Scientist: The target is a bacterial DUF4911 domain-containing protein: MNDENFLNLFFLIAPERFHFLKFIIEGYDNLGVVSSFNSDRGIVKIRCGGESFYELMELITELAPQIKHTLYGN

The starting minibinder is: DDDSIIKVSPFDLPGYPNALLIAVYSKSEEKLKELVDLAISTIKEIAKKKGYTSVEVIPRTPEELPGKVIELLFLFKR

This is the structural model for those sequences.
Amino acid sequence: MNDENFLNLFFLIAPERFHFLKFIIEGYDNLGVVSSFNSDRGIVKIRCGGESFYELMELITELAPQIKHTLYGN
Amino acid sequence: DDDSIIKVSPFDLPGYPNALLIAVYSKSEEKLKELVDLAISTIKEIAKKKGYTSVEVIPRTPEELPGKVIELLFLFKR
């Protein structure tokens, strides 16, 4: 019954950084639930509470240089 | 209604390192606007905390899912 304010986030990252991102997110209490949506394409699903969105995005923007897709176009 | 999706794609553009594309999808127009406002306010506060001097937000509506998706391109400068 605690799903009322959950957000489904999909992050497009470098595929080789999936386990790095997973370790970091799961090291924080109650930040979100990380699952592989399509790890070969670097698509990571995170389900988080709406109140955790700021903290999660703050972390993601901090990690962006380390997780951004390495084979991207401009 | 749990159909809402937020897709986040960090990437680099010339002159704008660490650009961020956030795509928001929802069946509900009201929820779509709510999530767009949340994304904009959140990213602007984060950019301020990180010391960026400007945040440009460029909204787009992709033709393939009219009325259900809004894309937000965030560009940062120090």

All structures and binding outcomes here are computed predictions, not assay results.

How does L20S/I46E compare with the starting design in predicted affinity?

Colleague: It falls far short. Binder Ile46 rests against the target's helical Tyr54, Met57, Glu58 and Thr61, with binder Leu20 grazing that patch. The mutant has no reliable pose, plausibly because polar side chains suit this surface poorly.

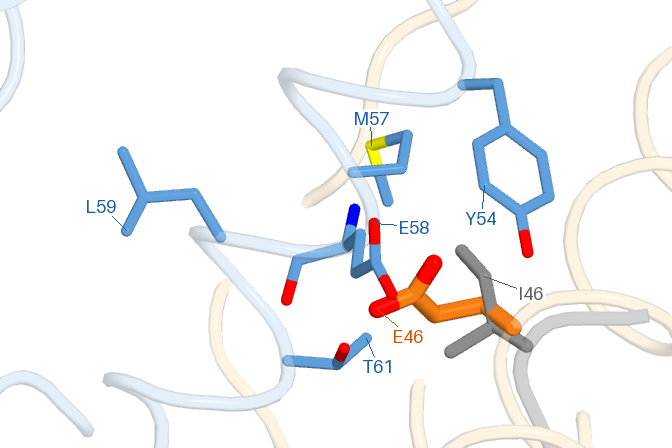
I46E, overlaid on the earlier pose, with the old side chain gray, the new orange, and target Tyr54, Met57, Glu58 and Thr61 blue. Only one of the repeated predictions is pictured each time, with dashes for its possible hydrogen bonds; some don't hold up in repeat predictions, and the text doesn't count them.

Scientist: Briefly: D12I/L38I and predicted binding?

Colleague: It suffers badly, with no dependable placement. Isoleucine cannot keep the salt bridge from the binder's loop residue Asp12 to target Lys68, and branching differently at helical Leu38 may disturb packing against target Phe53.

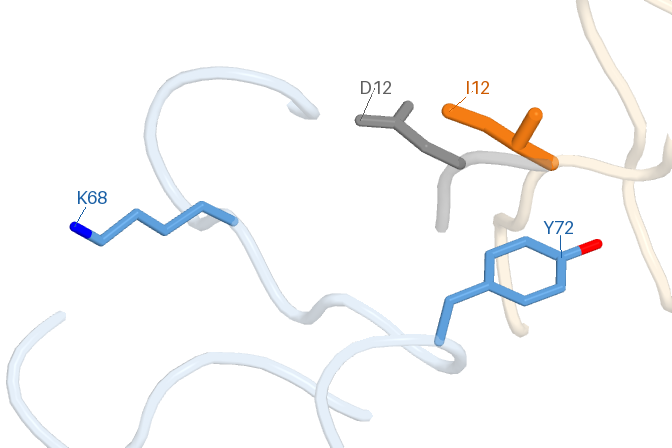
D12I with target Lys68 and Tyr72.

Scientist: Is L13K/N18D/K50N predicted to be enhancing, neutral or detrimental?

Colleague: Strongly detrimental, leaving the pose uncertain. Binder Leu13 and Asn18 make little or no contact, but Lys50 lies against target Thr61 and pairs with Glu62. Short, uncharged asparagine cannot form that salt bridge, which may contribute.

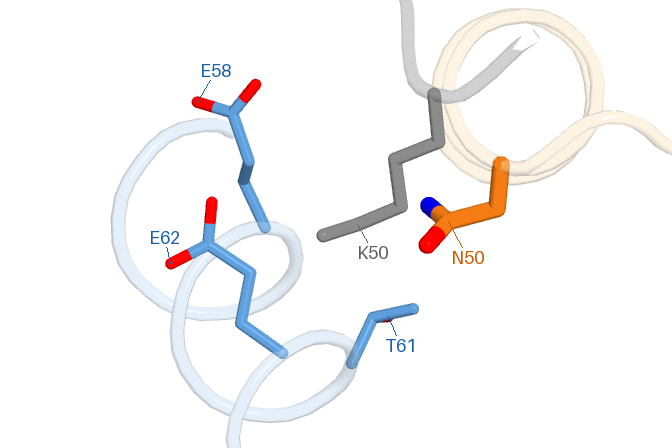
K50N with target Glu58, Thr61 and Glu62.

Scientist: Should K7W/T42V count as a gain-of-binding mutant?

Colleague: No, predicted binding is about the same. On the binder's first strand, Trp7 reaches target Phe10, Leu12 and Ile43, where lysine only brushed Phe10. Val42, shaped like threonine, keeps touching target Phe53 and Tyr54, while binder Ile6 loses target Leu9. Neither substitution is kept.

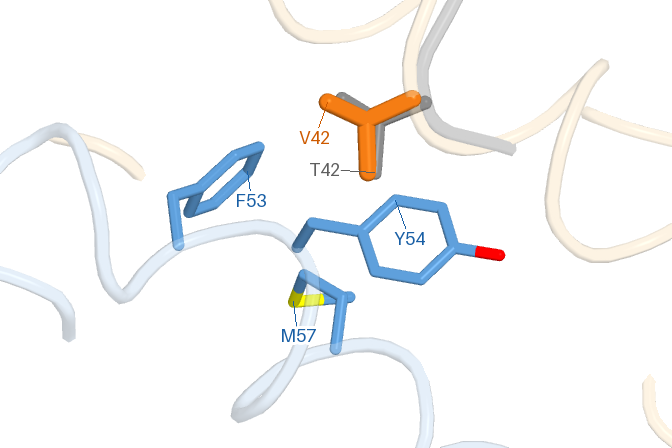
T42V with target Phe53, Tyr54 and Met57.

Scientist: What's the predicted effect of L38Y/A39G?

Colleague: Negative, severely so, and no trustworthy complex emerges. Binder Leu38 sits against target Phe53, which Ala39 skims. Tyrosine may crowd that spot, and glycine may loosen the binder's helix.

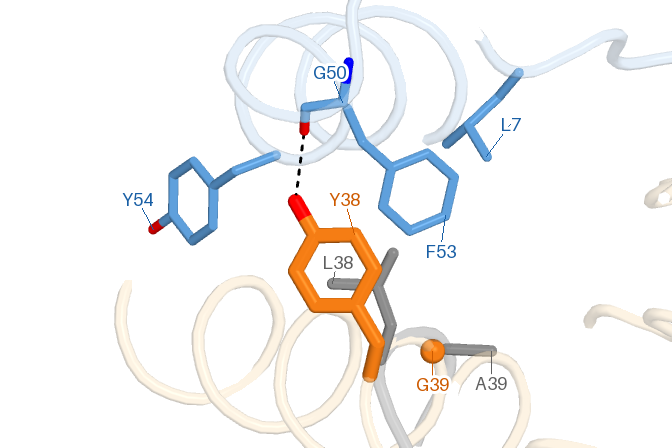
L38Y/A39G with target Leu7, Phe53 and Tyr54.

Scientist: How does L38W/I46H compare with the running best in modelled affinity?

Colleague: It falls well below, without a settled pose. Both substitutions put rings in place of aliphatic side chains facing the target's helix. Tryptophan may be too large beside target Phe53, and histidine too polar beside Met57.

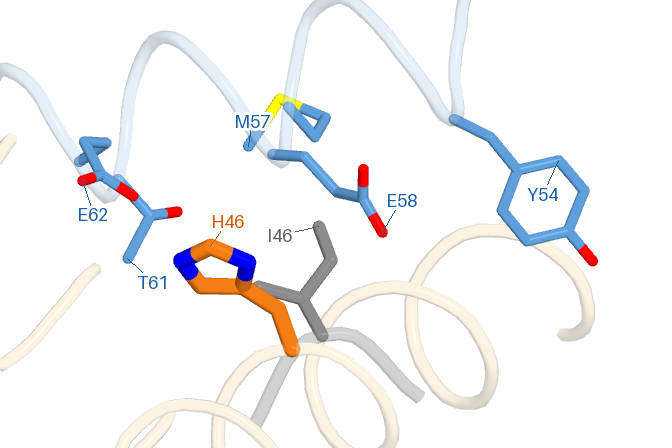
I46H with target Tyr54, Met57, Glu58 and Thr61.

Scientist: Briefly, what does S9A/E71R do to predicted binding?

Colleague: Improves it, making this the running best. In the binder's first strand, Ala9 settles against target Leu12, which serine hardly reached; a methyl group suits that nonpolar neighbour. Binder position 71 makes no lasting contact before or after, but the effects cannot be separated.

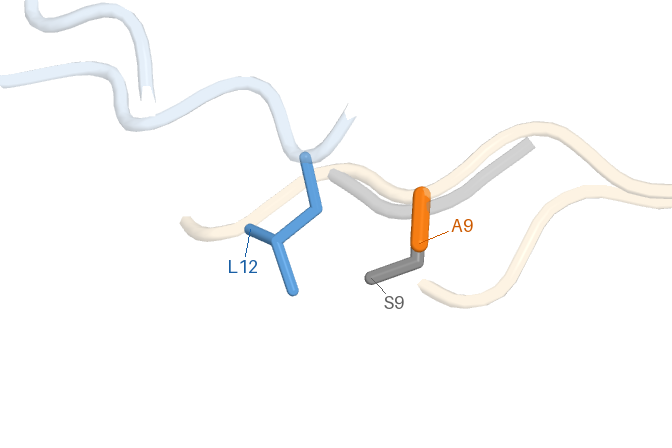
S9A with target Leu12.

Scientist: How would you classify the computed effect of S4V/A39E?

Colleague: Highly detrimental, with no convincing pose. Binder Ser4 only grazes target Asn8, as Ala39 does target Phe53. A charge near that aromatic ring could be costly, though such light contacts settle little.

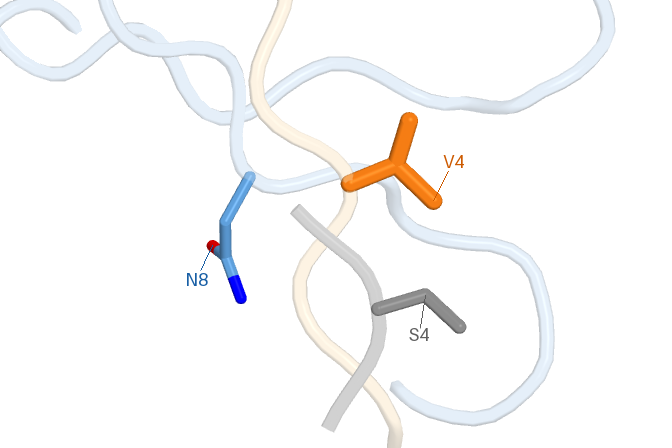
S4V with target Asn8.

Scientist: Is V8M/F11L/E34D expected to gain binding?

Colleague: No, it loses heavily. Binder Met8 retains valine's backbone hydrogen bonds and its packing against target Phe11 and Met57. The binder's own Phe11, turned to leucine, gives up target Leu71, while position 34 stays out of contact. Binder Asp2 also loses its salt bridge to target Arg47, and Asp12 its packing against target Lys68, so the damage may be distributed.

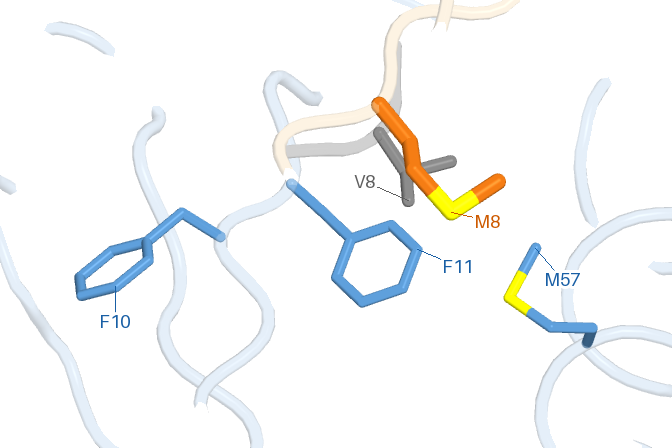
V8M with target Phe10, Phe11 and Met57.

Scientist: And the predicted effect of I46V/K49Y?

Colleague: Very negative, and the mutant cannot be reliably placed. Valine shortens binder Ile46 where it meets the target's helix, and tyrosine removes the charge that pairs binder Lys49 with target Glu58. Either could matter.

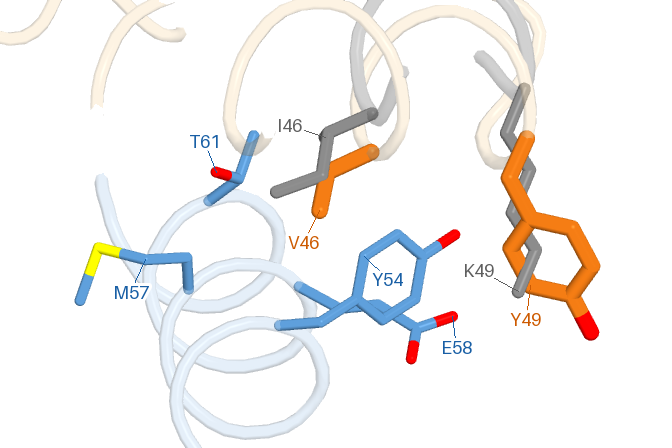
I46V/K49Y with target Tyr54, Met57, Glu58 and Thr61.

Scientist: How does I5E/I6N compare with the running best?

Colleague: Its predicted binding is far weaker, with no credible pose. Binder Ile5 covers target Phe10, while Ile6 meets target Leu7 and Leu9 and bonds through its backbone to Asn8 and Phe10. Polar replacements probably strip the nonpolar support from this strand pairing.

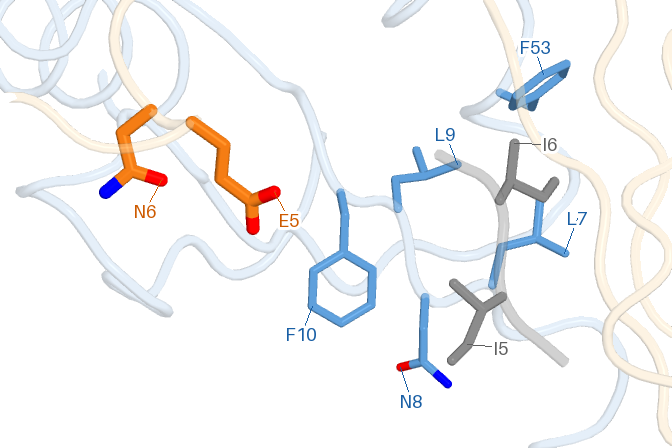
I5E/I6N, overlaid on the earlier pose, with target Leu7, Asn8, Leu9 and Phe10.

Scientist: Briefly: I5A/K7F/L20F and predicted binding?

Colleague: It improves, and this becomes the running best. Ala5 still touches target Phe10, and Phe7 covers target Phe10 and Leu12, where lysine made only glancing contact. On the second strand, Phe20 engages target Met57, Ile60 and Thr61, a patch leucine scarcely reached. Binder Leu35 and Phe76 also gain target Leu7 and Thr61, respectively. Broader nonpolar coverage probably helps, though no substitution is isolated.

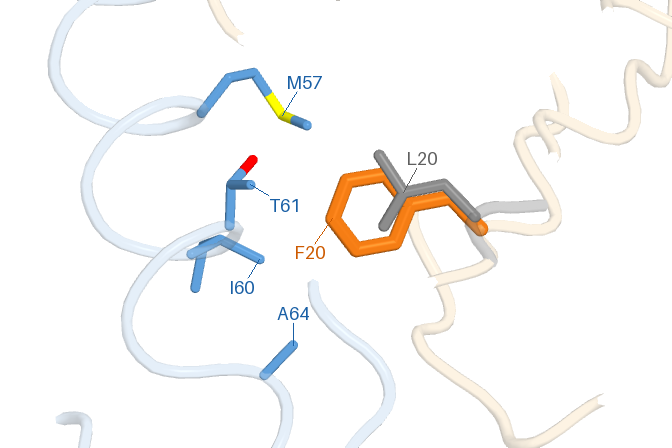
L20F with target Met57, Ile60 and Thr61.

Scientist: Is A5D/F20L/I46F enhancing, neutral or detrimental in the predictions?

Colleague: Sharply detrimental. Asp5 adds a hydrogen bond to target Asn8, but Leu20 merely skims target Thr61, and Phe46 loses target Tyr54 and Met57. New hydrogen bonds, here and elsewhere, apparently cannot offset poorer packing along the target's helix.

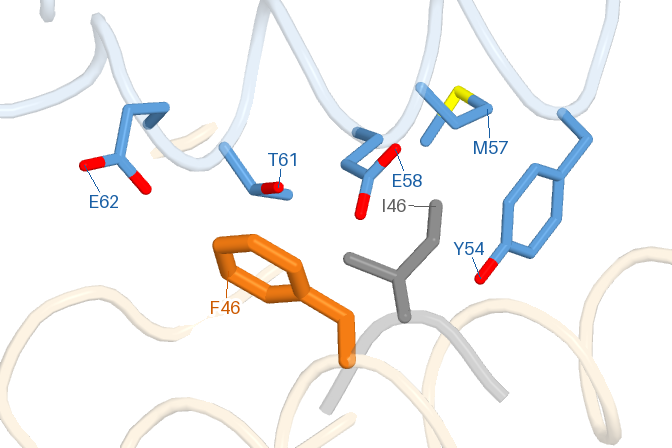
I46F with target Tyr54, Met57, Glu58 and Thr61.

Scientist: Should P10A/F20L/I43V be considered a gain-of-binding mutant?

Colleague: No, a large loss is predicted. Each binder side chain shrinks: Ala10 loses proline's contact with target Ile67, Leu20 keeps only a trace of contact with target Met57, and Val43 loses isoleucine's light touch there. The interface is probably left underfilled.

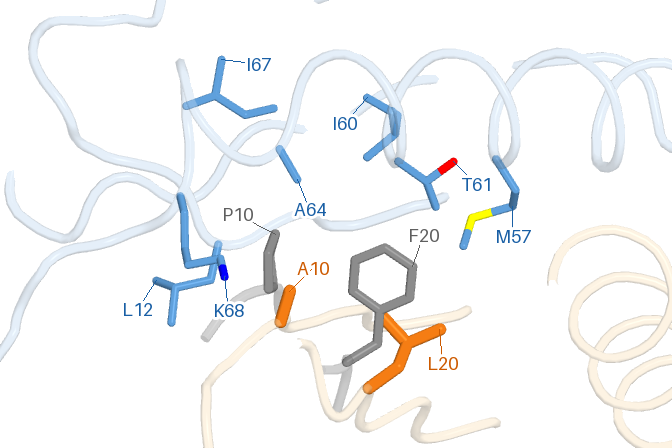
P10A/F20L with target Met57, Ile60, Thr61, Ile67 and Lys68.

Scientist: What's the modelled effect of P10Y/I22L/K50H?

Colleague: Negative, by a wide margin. Tyr10 trades target Ile67 for Ile60, Thr61 and Ala64, while binder Phe20 loses target Met57 and Ile60, suggesting the rings compete for space. Leu22 drops a faint contact with target Met57, and His50 touches target Glu62 without lysine's salt bridge.

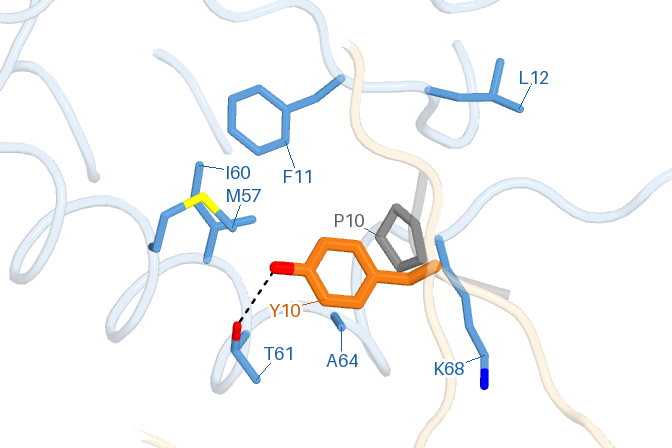
P10Y with target Ile60, Thr61 and Ala64.

Scientist: How does I22E/I46M stand against the running best in predicted affinity?

Colleague: Far behind, with its pose unresolved. Binder Ile22 borders target Met57, so glutamate may bring charge into nonpolar surroundings. Flexible methionine may also fit the target's helix less snugly than branched Ile46.

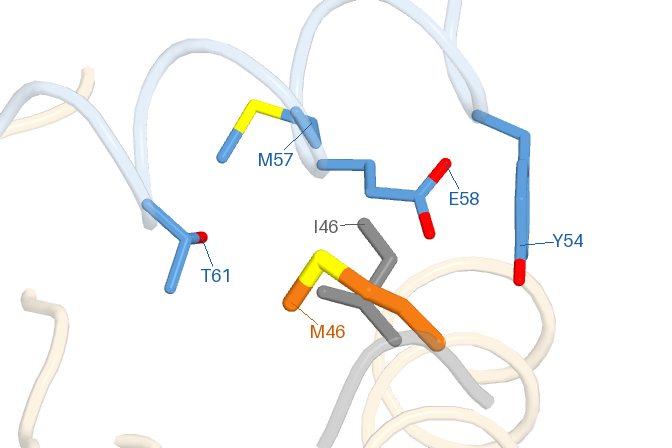
I46M with target Tyr54, Met57, Glu58 and Thr61.

Scientist: Briefly, what does F11T/N18Q do to predicted binding?

Colleague: Improves it, so both substitutions enter the running best. In the binder's loop, Phe11 by now only brushes target Lys68, whereas Thr11 hydrogen-bonds to the backbone of target Tyr72. Gln18 gives up asparagine's bond to the backbone of target Thr61, and binder Phe76 leaves that residue too. Meanwhile binder Asp1 pairs with target Arg47, and Pro10 gains target Ala64. The gains seem to outweigh the losses.

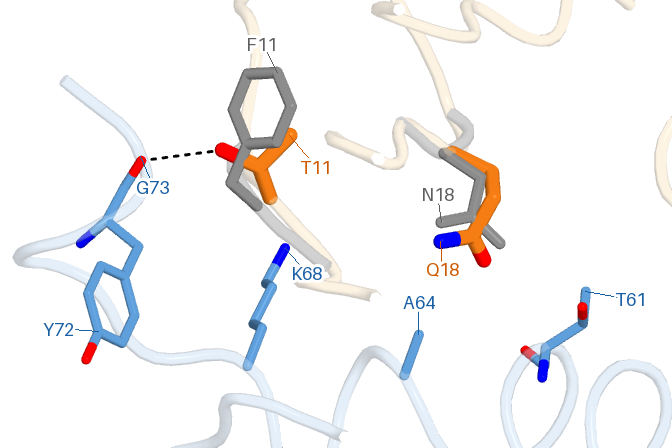
F11T/N18Q with target Thr61, Ala64, Lys68 and Tyr72.

Scientist: How would you classify A9V/I46F for predicted affinity?

Colleague: Strongly detrimental. Val9 reaches target Tyr72, where alanine lightly touched target Leu12, but Phe46 again misses target Met57. Binder Val8 also loses its backbone bond to target Leu12, and Ile6 its contact with target Leu7. Added bulk may be straining the strand pairing.

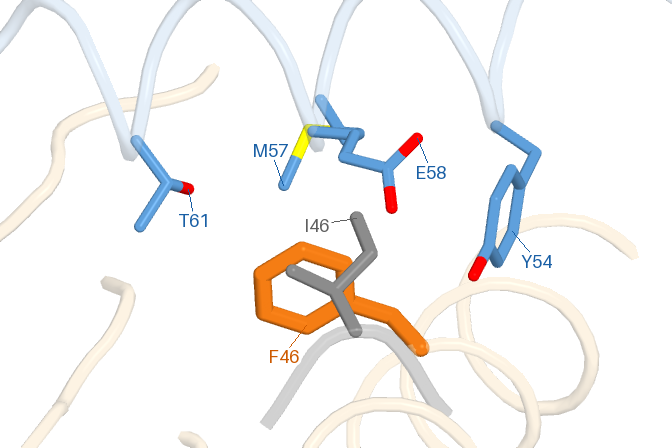
I46F with target Tyr54, Met57, Glu58 and Thr61.

Scientist: Is F20M/K31I predicted to gain binding?

Colleague: No, it is roughly neutral, and the running best stands. Met20 keeps target Thr61 but not Met57 or Ile60, and Ile31 loses lysine's slight contact with target Asn5. The Asp1 salt bridge to target Arg47 goes too. Binder Pro10 and Phe76 pick up target Ile60 and Thr61, respectively, perhaps compensating.

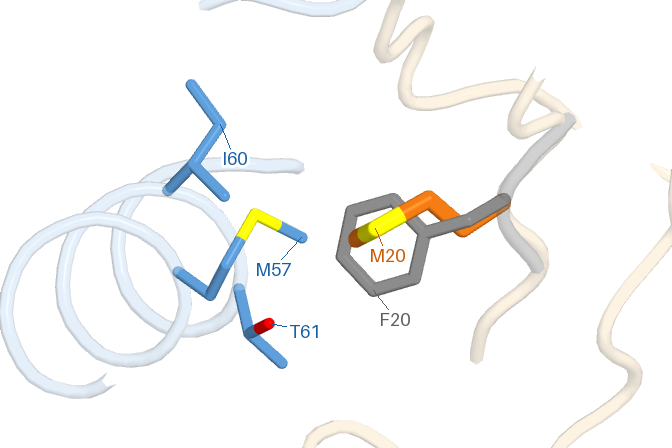
F20M with target Met57, Ile60 and Thr61.

Scientist: Which design is best overall?

Colleague: The one carrying I5A/K7F/S9A/F11T/N18Q/L20F/E71R, predicted to bind far better than the start, with a confidently modelled interface: DDDSAIFVAPTDLPGYPQAFLIAVYSKSEEKLKELVDLAISTIKEIAKKKGYTSVEVIPRTPEELPGKVIRLLFLFKR

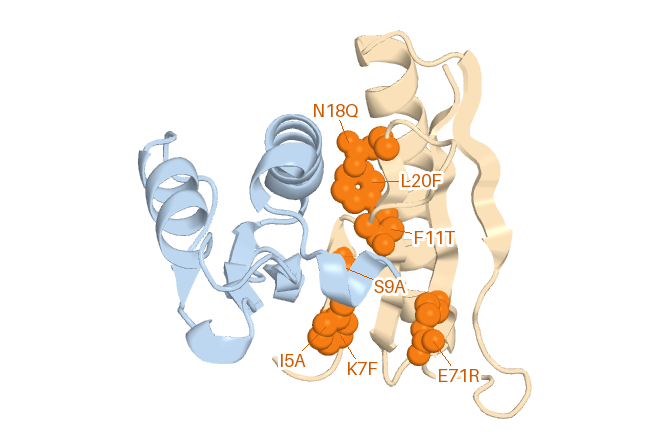
The final complex, with the target pale blue, the binder pale orange, and side chains that differ from the start as orange spheres.

Scientist: What does this target want from a binder?

Colleague: The predictions favor a binder strand whose Ile6 and Val8 pair with the backbone of target Asn8, Phe10 and Leu12, supported by nonpolar side chains. Alanine suffices at binder position 5, and an aromatic ring fits at 7 without guaranteeing a gain. Against the target's helix, they favor aliphatic Leu38 and Ile46, compact threonine or valine at 42, and phenylalanine at 20, where methionine appears tolerable. Around that core, binder Asp12, Lys49 and Lys50 complement the charges of target Lys68, Glu58 and Glu62, and Thr11 offers a hydrogen bond.

They disfavor mutants that put polar residues into the core, remove those charges, or replace binder Pro10, Leu38 or Ile46. Since substitutions always come in combination, each single-position preference remains an inference.